# Reading a Nanobody Interface, One Mutation at a Time

The target is a SiaC family regulatory phosphoprotein domain-containing protein from Bacteroidota, possibly one domain of a longer chain. The binder is a nanobody, numbered sequentially along the chain shown.

Target sequence: MSKFLLLESKNSPRICFDPNNNDFEISGRSFPENAERFYEGALDWINNYTAESDSKIEVNFMLQYVSSSSVICVLQILKAFEDLKGRGGDVSIHWKHQSDDEDILATGEDLASLTNLDFEYSTF

Starting design: QVQLVESGGGLVQPGGSLRLSCAASGFIIEHYPLSWVRQAPGEGFEWVSSIFSTGDKADGDSAKGRFTTSRDDAKNTLYLQMSNLQPEDTGVYYCATHRQDRGRRRPASWGQGTQVTVSS

Modelled complex:
């Protein structure tokens, strides 16, 4: 499986989906001018991915900032991973937040409430 | 004690409109995000739309441009306004959430559903 990689920029997060190294991460600051266009490739990758039955995917979110339009796209990403789980994948979410950032934690809790994915929380 | 009750479904002609309601009891919907989900006969569940605790909304592909999710906090009720309905929109519509208790995931809360049938 080819990996999906976008490097972090000033207003867009790093996105890495690399099944060969079990490295699934979205990190940085997310406020792109067009969030739907920015996240489109990541969504397409997930929708075409077939997980192996003995692999466990943990998707790590380490966001320092996320705009409202980005949160909507993150929910779409999580729905795509939920569909992958429904196709037999073992997918869970690790939502990381800075210890004094109650807004990022609350966003993660909202997203968890809208999905059937298991969330684990930690600080960084 | 947590209860979600969908209503407002029915038989409608193609191009028609319906407004679905989801009355919640046992919790205050203002503090929790909620989703509309549907199931066509013989199919799995399809995500329709969600509303965040902030009031922000996210739409699935089937809802874009045609459906509007809203919330009336005074009535503790979620709504789905559907327009330009087509036969492929036929199915049972549910409102749903997984409520979080700080660091613990609770089971999904689902209503019994309301039937929408789009047929001439």
């Amino acid at each position: 499986m080819s990996k999906f990689l976008l490097l972090e920029s000033k207003n867009s997060p790093r996105i890495c989906f690399d099944p060969n190294n079990n490295d699934f991460e979205i990190s940085g600051r997310s406020f792109p001018e067009n969030a739907e266009r920015f996240y489109e490739g990541a969504l397409d990758w997930i929708n075409n991915y077939t997980a192996e039955s003995d692999s466990k995917i943990e998707v790590n979110f380490m966001l320092q900032y996320v705009s409202s339009s980005s949160v909507i796209c993150v929910l779409q990403i999580l729905k795509a991973f939920e569909d992958l789980k429904g196709r037999g994948g073992d997918v869970s979410i690790h939502w990381k937040h800075q210890s004094d950032d109650e807004d990022i934690l609350a966003t993660g809790e909202d997203l968890a409430s809208l999905t059937n994915l298991d969330f684990e929380y930690s600080t960084f | 004690q947590v209860q979600l009750v969908e209503s407002g479904g029915g038989l409608v002609q193609p191009g028609g409109s319906l407004r679905l309601s989801c009355a919640a009891s046992g919790f205050i919907i203002e503090h929790y995000p909620l989703s509309w989900v549907r199931q066509a006969p013989g199919e799995g569940f399809e995500w329709v739309s969600s509303i965040f605790s902030t009031g922000d909304k996210a739409d699935g592909d089937s809802a874009k441009g045609r459906f509007t999710t809203s919330r009336d906090d005074a009535k503790n009720t979620l709504y789905l306004q559907m327009s330009n309905l087509q036969p492929e929109d036929t199915g049972v519509y549910y409102c749903a959430t997984h409520r979080q208790d700080r660091g613990r995931r609770r089971p999904a809360s689902w209503g019994q559903g309301t039937q929408v049938t789009v047929s001439s």

In the starting model, the nanobody sits mainly on two target helices and the loop that follows the second. Binder Phe52, in the second binding loop (CDR2), lies against target Val71, Leu75, Asp110, Leu111 and Leu114. Framework residue Trp47 rests on Leu75 and Lys79. In the third loop (CDR3), His98 meets target Ser113, while Arg105 hydrogen-bonds to the backbone of Thr115 and Leu117. At the edge, framework Lys64 forms a salt bridge with target Glu36.

Structures and outcomes here are computed, not measured: the effect of each sequence change is inferred from how a structure prediction model rates the interface. Each step changes the best design so far, called the template.

## Around target Asp110 and Leu114

Would swapping the template for the Ser53Thr variant improve our predicted hit against the target? Ser53 sits in the binder's CDR2 and hydrogen-bonds to target Asp110.

No, a predicted setback, so the template stays. The model doesn't place Thr53 dependably. Threonine keeps the hydroxyl and adds only a methyl group, so the contacts don't explain the loss.

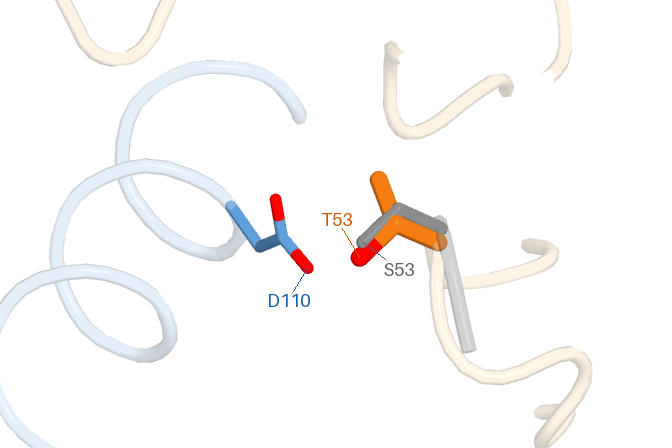
Ser53Thr beside target Asp110, with the old side chain gray, the new one orange and the target's residues blue, the variant laid onto the earlier pose. In every panel, a dashed line is a polar contact in that particular model; some don't hold up in repeat predictions, and the text doesn't count them.

Thinking about Ala58Phe for the binder: worth it? Ala58, also in CDR2, makes only light contact with target Ile72 and Leu75.

Probably not; binding is predicted to fall, and the template is kept. The variant's pose is too uncertain to read contacts from. Phenylalanine is far larger than alanine, so crowding is a plausible reason.

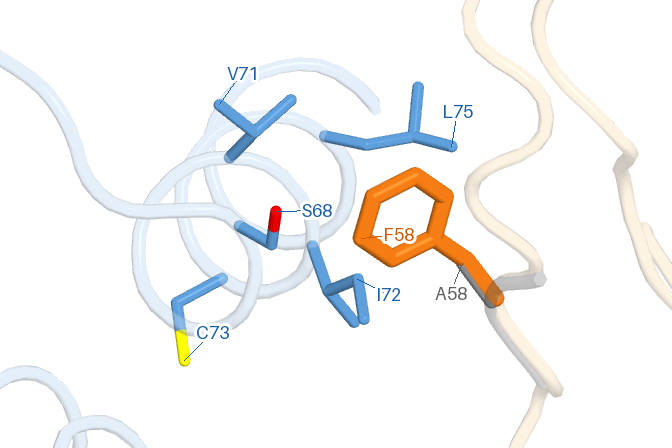
Ala58Phe near target Ser68, Val71, Ile72, Cys73 and Leu75, with the variant laid onto the earlier pose.

Should Pro33Ser/Phe52Ile/Arg99Gly go into the affinity-maturation round? Binder Pro33, in the first loop (CDR1), packs against target Asp110, Ser113 and Leu114. Phe52 covers the patch described in the opening, and Arg99 in CDR3 just brushes Ser113.

No; the trio seems to undermine binding in the prediction, and the template is unchanged. No reliable arrangement emerges for the new side chains. Isoleucine lacks the aromatic ring that Phe52 spreads over the patch, which may contribute, but the three mutations can't be separated.

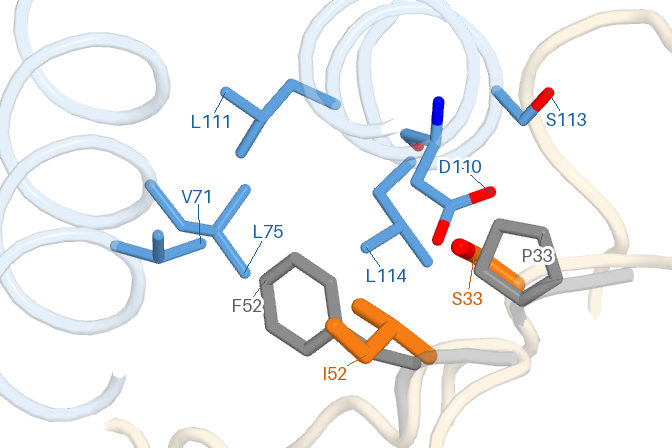
Phe52Ile and Pro33Ser near target Val71, Leu75, Asp110, Leu111, Ser113 and Leu114, with the variant laid onto the earlier pose.

## From the third loop back to the second

In which direction does His98Arg shift predicted affinity for the target? The backbone of binder His98, in CDR3, hydrogen-bonds with target Ser113, and the residue also packs there.

Upward; affinity likely rises, and Arg98 joins the template. It keeps its hold on Ser113, while its side chain adds hydrogen bonds to Asn116 and to the backbone of Thr115. Arginine's longer, charged side chain probably suits this polar stretch. Nearby, binder Arg105 exchanges a hydrogen bond to the Thr115 backbone for one to the Asn116 backbone, and comes close to target Lys85, a like charge.

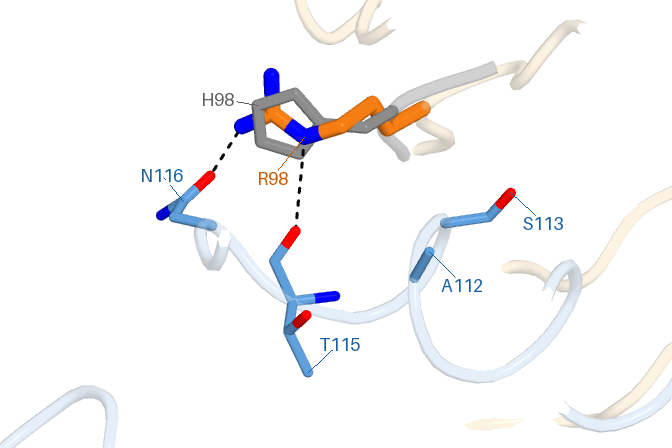
His98Arg near target Ala112, Ser113, Thr115 and Asn116.

Is Ser53Tyr predicted to strengthen the binding of the binder to the target? In the current template, Ser53 hydrogen-bonds to target Asp110 through both its backbone and its side chain.

No, binding is predicted to get much weaker, and Ser53 stays. The model can't settle on a position for Tyr53. Its bulky ring may be too large for a spot where serine sits close to the target.

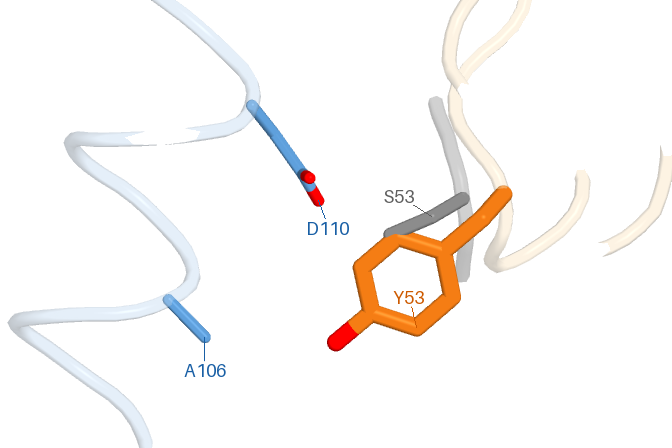
Ser53Tyr near target Ala106 and Asp110.

Would Ser50Thr/Phe52Tyr be considered an affinity-maturing change? Both residues are in CDR2: Ser50 packs on target Leu114, and Phe52 spans Val71, Leu75, Asp110, Leu111 and Leu114.

No, the pair erodes predicted affinity by a large margin, and the template holds. Its contacts can't be assigned with confidence. Tyrosine keeps the ring but brings a polar hydroxyl to a largely apolar patch, a possible cause; the share due to Ser50Thr is unknown.

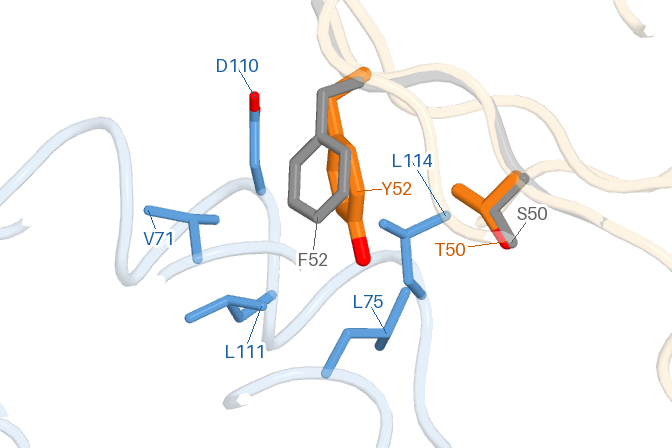
Phe52Tyr and Ser50Thr near target Val71, Leu75, Asp110, Leu111 and Leu114, with the variant laid onto the earlier pose.

Would the Ser35Thr/Asp59Ser/Arg102Leu variant be a better predicted hit than the template? Binder Ser35 lies lightly against target Leu114, the backbone of Asp59 hydrogen-bonds to target Gln76, and Arg102 in CDR3 forms a salt bridge with target Glu109.

No, a large predicted setback; the template goes on unaltered. The new residues have no trustworthy placement. Leucine can't replace arginine's charge opposite Glu109, which may be part of the problem, though no single mutation is isolated.

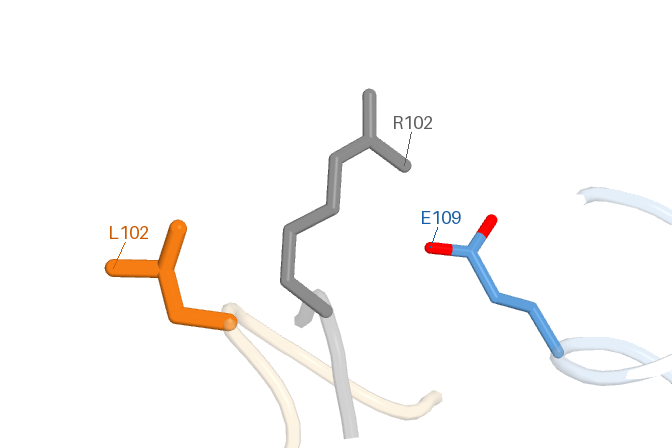
Arg102Leu near target Glu109.

## Where the first and second loops meet the helices

What about Pro33Ala/Asp56Ile for the binder: worth it? Pro33 packs on target Asp110, Ser113 and Leu114, and Asp56 in CDR2 hydrogen-bonds to target Ser68.

Probably, yes. A gain in binding is predicted, and both mutations enter the template. Ala33 still packs on Asp110 and Leu114, while Ile56 now lies against Ser68, Val71 and Ile72. An apolar side chain probably fits Val71 and Ile72 better than a charged one. The gain comes despite the loss of the Arg98 backbone hydrogen bond to Ser113, and it belongs to the pair.

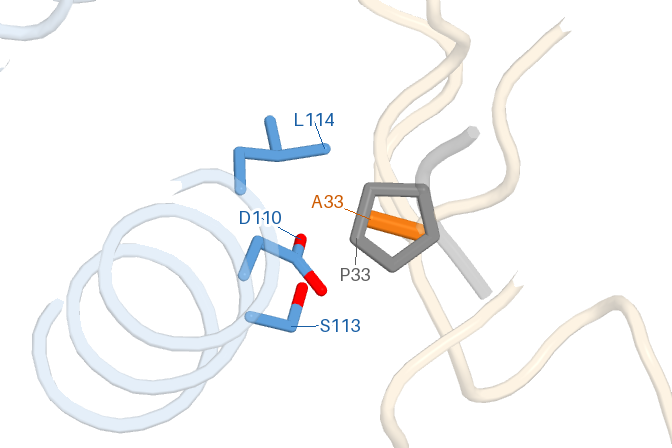
Pro33Ala near target Asp110, Ser113 and Leu114.

Should Ser35Arg/Ala58Leu go into the affinity-maturation round? Binder Ser35 only grazes target Leu114, and Ala58 has a similarly slight contact with Leu75.

No; the pair seems to undermine binding in the prediction, and the template remains. Arg35 does pack on Leu114 and Leu58 on Ile72, but neighbors lose ground: Ala33 no longer packs on Leu114, Phe52 on Leu75, or Ile56 on Ser68. The larger side chains may be displacing contacts that were already useful.

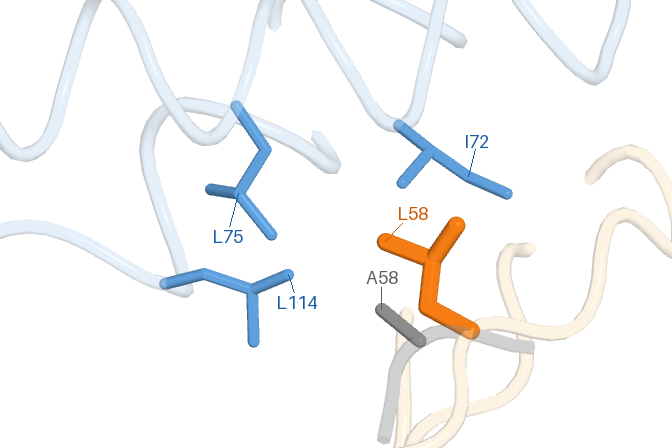
Ala58Leu near target Ile72, Leu75 and Leu114.

Which way does Tyr32Asn move predicted affinity? Tyr32, in the binder's CDR1, has only a faint contact with target Asp110.

Upward; affinity likely rises, and Asn32 is carried forward. Asn32 itself has no lasting contact with the target. Elsewhere, the backbones of binder Arg98 and target Ser113 are hydrogen-bonded again. That may help, but the contacts don't show how a change at position 32 would bring it about.

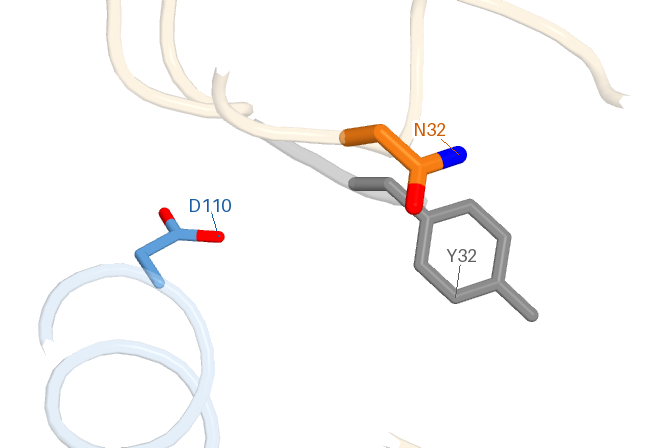
Tyr32Asn near target Asp110.

Is Ala33Val/Ser50Asp/Ser53Ile predicted to strengthen binding to the target? Binder Ala33 packs on target Asp110 and Leu114, Ser50 packs on Leu114, and Ser53 hydrogen-bonds to Asp110 through backbone and side chain.

No, binding is predicted to become much weaker, so all three template residues stay. The predicted pose is too unsure to give new contacts. Isoleucine's side chain can't hydrogen-bond to Asp110 as serine's does, a likely cost, but the mutations are tested only together.

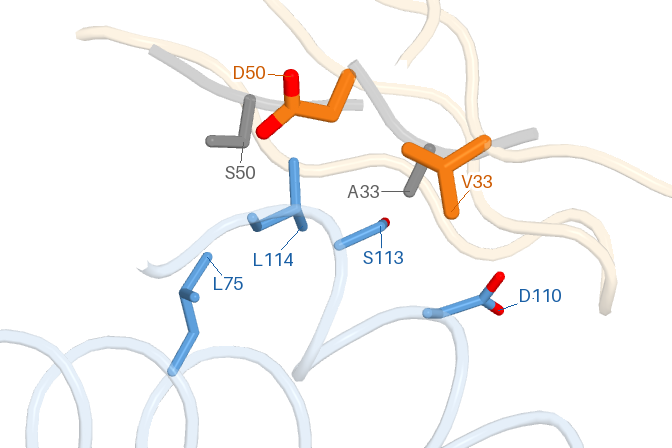
Ala33Val and Ser50Asp near target Leu75, Asp110, Ser113 and Leu114.

## The third loop and target Asp118

Would Leu34Val/Arg98Thr/Arg105Asn count as an affinity-maturing change? Binder Leu34 is barely in reach of target Leu114. Arg98 pairs with Ser113, hydrogen-bonds to Asn116 and the Leu117 backbone, and forms a salt bridge with Asp118. Arg105 also packs on Asp118 and forms a salt bridge with it.

No, the trio erodes predicted affinity, and the template is retained. Thr98 keeps only packing on Ser113. Asn105 hydrogen-bonds to the backbone of Ala112 and Thr115, and binder Ile56 gains packing on Val71. Losing two positive charges near Asp118 is a reasonable explanation for the drop.

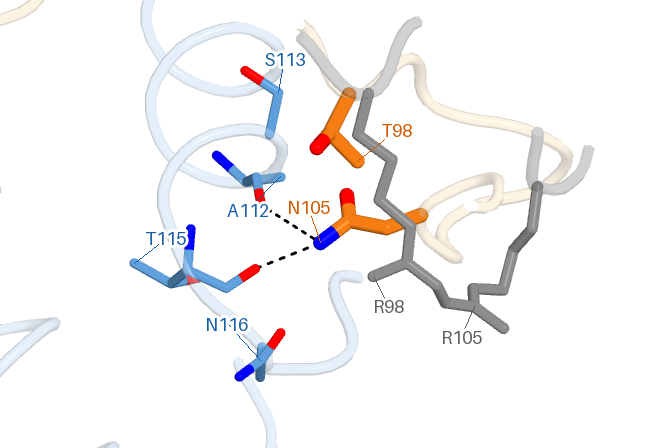
Arg105Asn and Arg98Thr near target Ala112, Ser113, Thr115 and Asn116, with the old binder laid onto the new pose.

Would a variant with Ile56Tyr/Arg98Ser improve on the template? Binder Ile56 packs on target Ser68 and Ile72, while Arg98 has the Ser113, Asn116, Leu117 and Asp118 contacts just described.

No, a large predicted setback, and neither mutation is kept. Tyr56 packs only on Ser68, and Ser98 only on Ser113. Serine is too short and uncharged to replace arginine's polar contacts, which probably matters, though Ile56Tyr may also contribute.

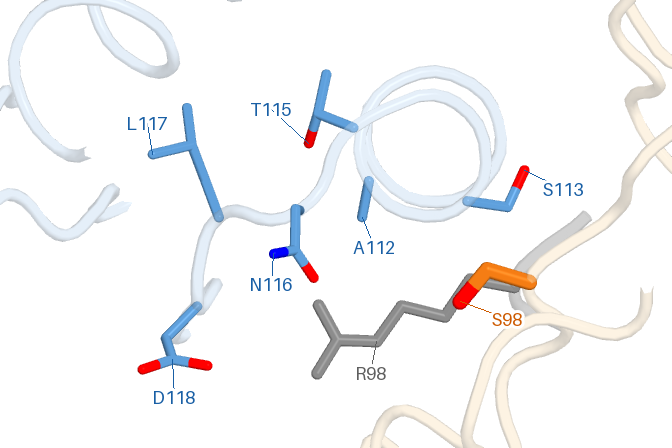
Arg98Ser near target Ala112, Ser113, Thr115, Asn116, Leu117 and Asp118.

## Loop edges and target Glu109

Ser53Thr/Lys57Val/Arg106Leu for the binder: worth trying? Ser53 hydrogen-bonds to target Asp110 through backbone and side chain, Lys57 in CDR2 hardly meets Ile72, and Arg106 in CDR3 has no steady target contact.

Probably, yes. Binding is predicted to improve, and the template takes all three. Thr53 keeps both kinds of hydrogen bond and adds packing on Asp110. Val57 still only skims Ile72, Leu106 stays clear of the target, and Arg98 loses its backbone pairing with Ser113. The contacts don't settle which mutation helps, or why Thr53 fares better here than it did alone in the starting design.

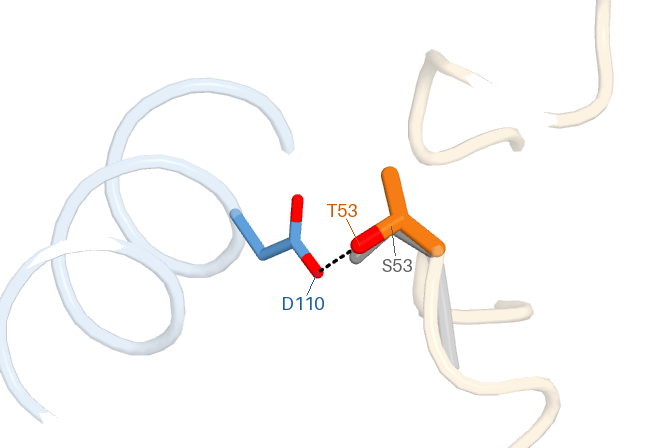
Ser53Thr near target Asp110.

Should Leu34Met/Thr54Ser/Gln100Lys be taken into the maturation round? Binder Leu34 and Thr54 have marginal contacts with target Leu114 and Asp110. Gln100, in CDR3, hydrogen-bonds to the Glu109 backbone.

Yes; the trio seems to boost binding in the prediction, and it becomes part of the template. Met34 and Ser54 change little, while Lys100 packs on Glu109 and forms a salt bridge with it. Opposite charges offer a likely reason, although the gain is shared. Around them, Arg98 regains its backbone pairing with Ser113 and reaches the Leu117 backbone but gives up Asn116. Arg105 turns from Leu117 and Asp118 toward the Glu109 backbone.

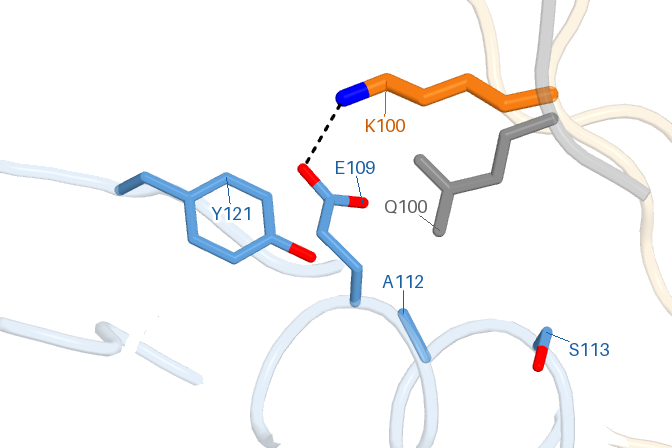
Gln100Lys near target Glu109, Ala112, Ser113 and Tyr121.

In which direction does Val57Ile shift predicted affinity? Binder Val57 touches target Ile72 only slightly.

Neither direction; predicted affinity is likely unchanged, and the template keeps Val57. Ile57 has the same slight contact. Both side chains are apolar and similar in shape, so a flat result is unsurprising.

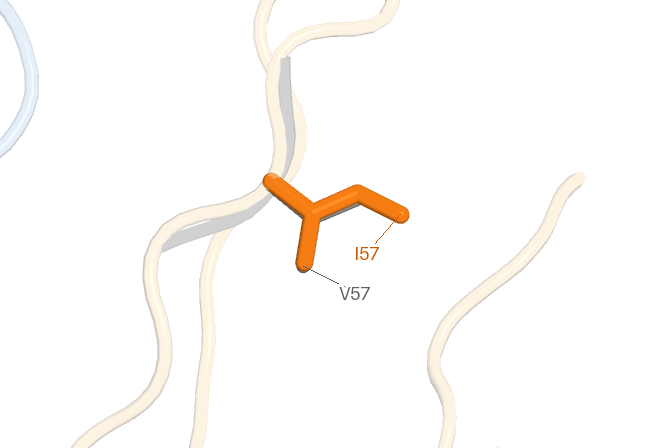
Val57Ile in the binder's CDR2, with no target residue close enough to be drawn.

Is the binder predicted to hold the target more tightly with Ser50Lys/Thr97Val/Arg105Lys? Binder Ser50 packs on target Leu114, and Thr97 lies at the margin of Ser113. Arg105 forms a salt bridge with Glu109, hydrogen-bonds to its backbone, and packs on Ala112 and Ser113.

No, binding is predicted to get much weaker, and the template stands. The variant has no well-defined interface to inspect. Lys105 keeps the positive charge, so charge loss there isn't the answer; a charged Lys50 facing apolar Leu114 is one possible cause.

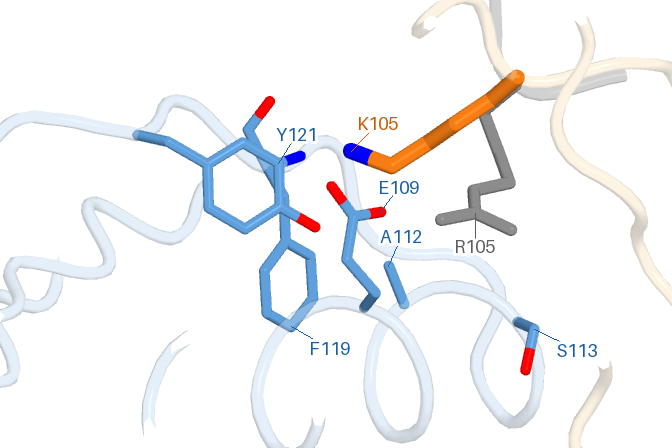
Arg105Lys near target Glu109, Ala112, Ser113, Phe119 and Tyr121, with the variant laid onto the earlier pose.

## The complete interface

The overall best design is the template that took in Leu34Met/Thr54Ser/Gln100Lys. It is predicted to be far better than the starting design, with a confidently modelled interface.

Final design: QVQLVESGGGLVQPGGSLRLSCAASGFIIEHNAMSWVRQAPGEGFEWVSSIFTSGIVADGDSAKGRFTTSRDDAKNTLYLQMSNLQPEDTGVYYCATRRKDRGRRLPASWGQGTQVTVSS

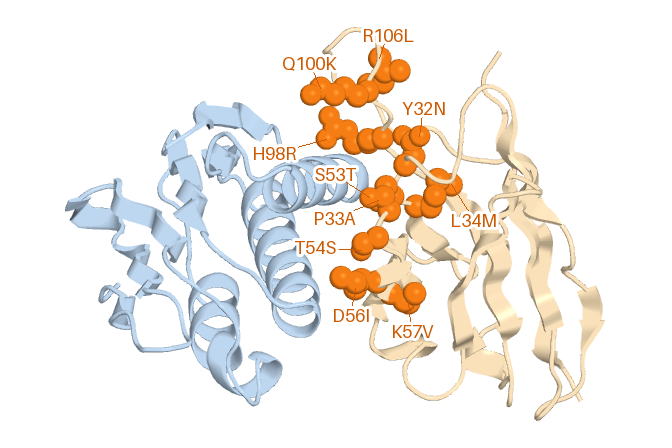
The whole final complex, with the target pale blue, the binder pale orange, and the side chains that differ from the start shown as orange spheres.

## What this target wants from a binder

The predictions favor an aromatic, apolar residue at binder position 52, over target Val71, Leu75, Leu111 and Leu114. Phenylalanine stays throughout; isoleucine and tyrosine both appear in losing groups. Next to it, position 56 seems to suit isoleucine, near Ile72. Position 58 is best left small: phenylalanine loses alone, and leucine loses alongside Ser35Arg.

Around Asp110 and Leu114, compact residues do best. Alanine at 33 and serine at 50 survive each challenge they meet, though always in combined tests. Position 53 needs a small side chain that can hydrogen-bond to Asp110. Tyrosine fails there alone, while threonine's result depends on its surroundings.

In CDR3, Arg98 has the clearest support: it gains on its own, and the groups that shorten it to threonine or serine lose. Positive charges at 100, 102 and 105 seem to suit Glu109, but the evidence comes from combined mutations, and lysine at 105 appears in a group that loses heavily.

So the predictions advise against bulk at 53 and 58, charge at 50 beside Leu114, and the loss of arginine at 98. Position 57 tolerates either valine or isoleucine. The benefit of Asn32 is predicted clearly but left unexplained by its contacts.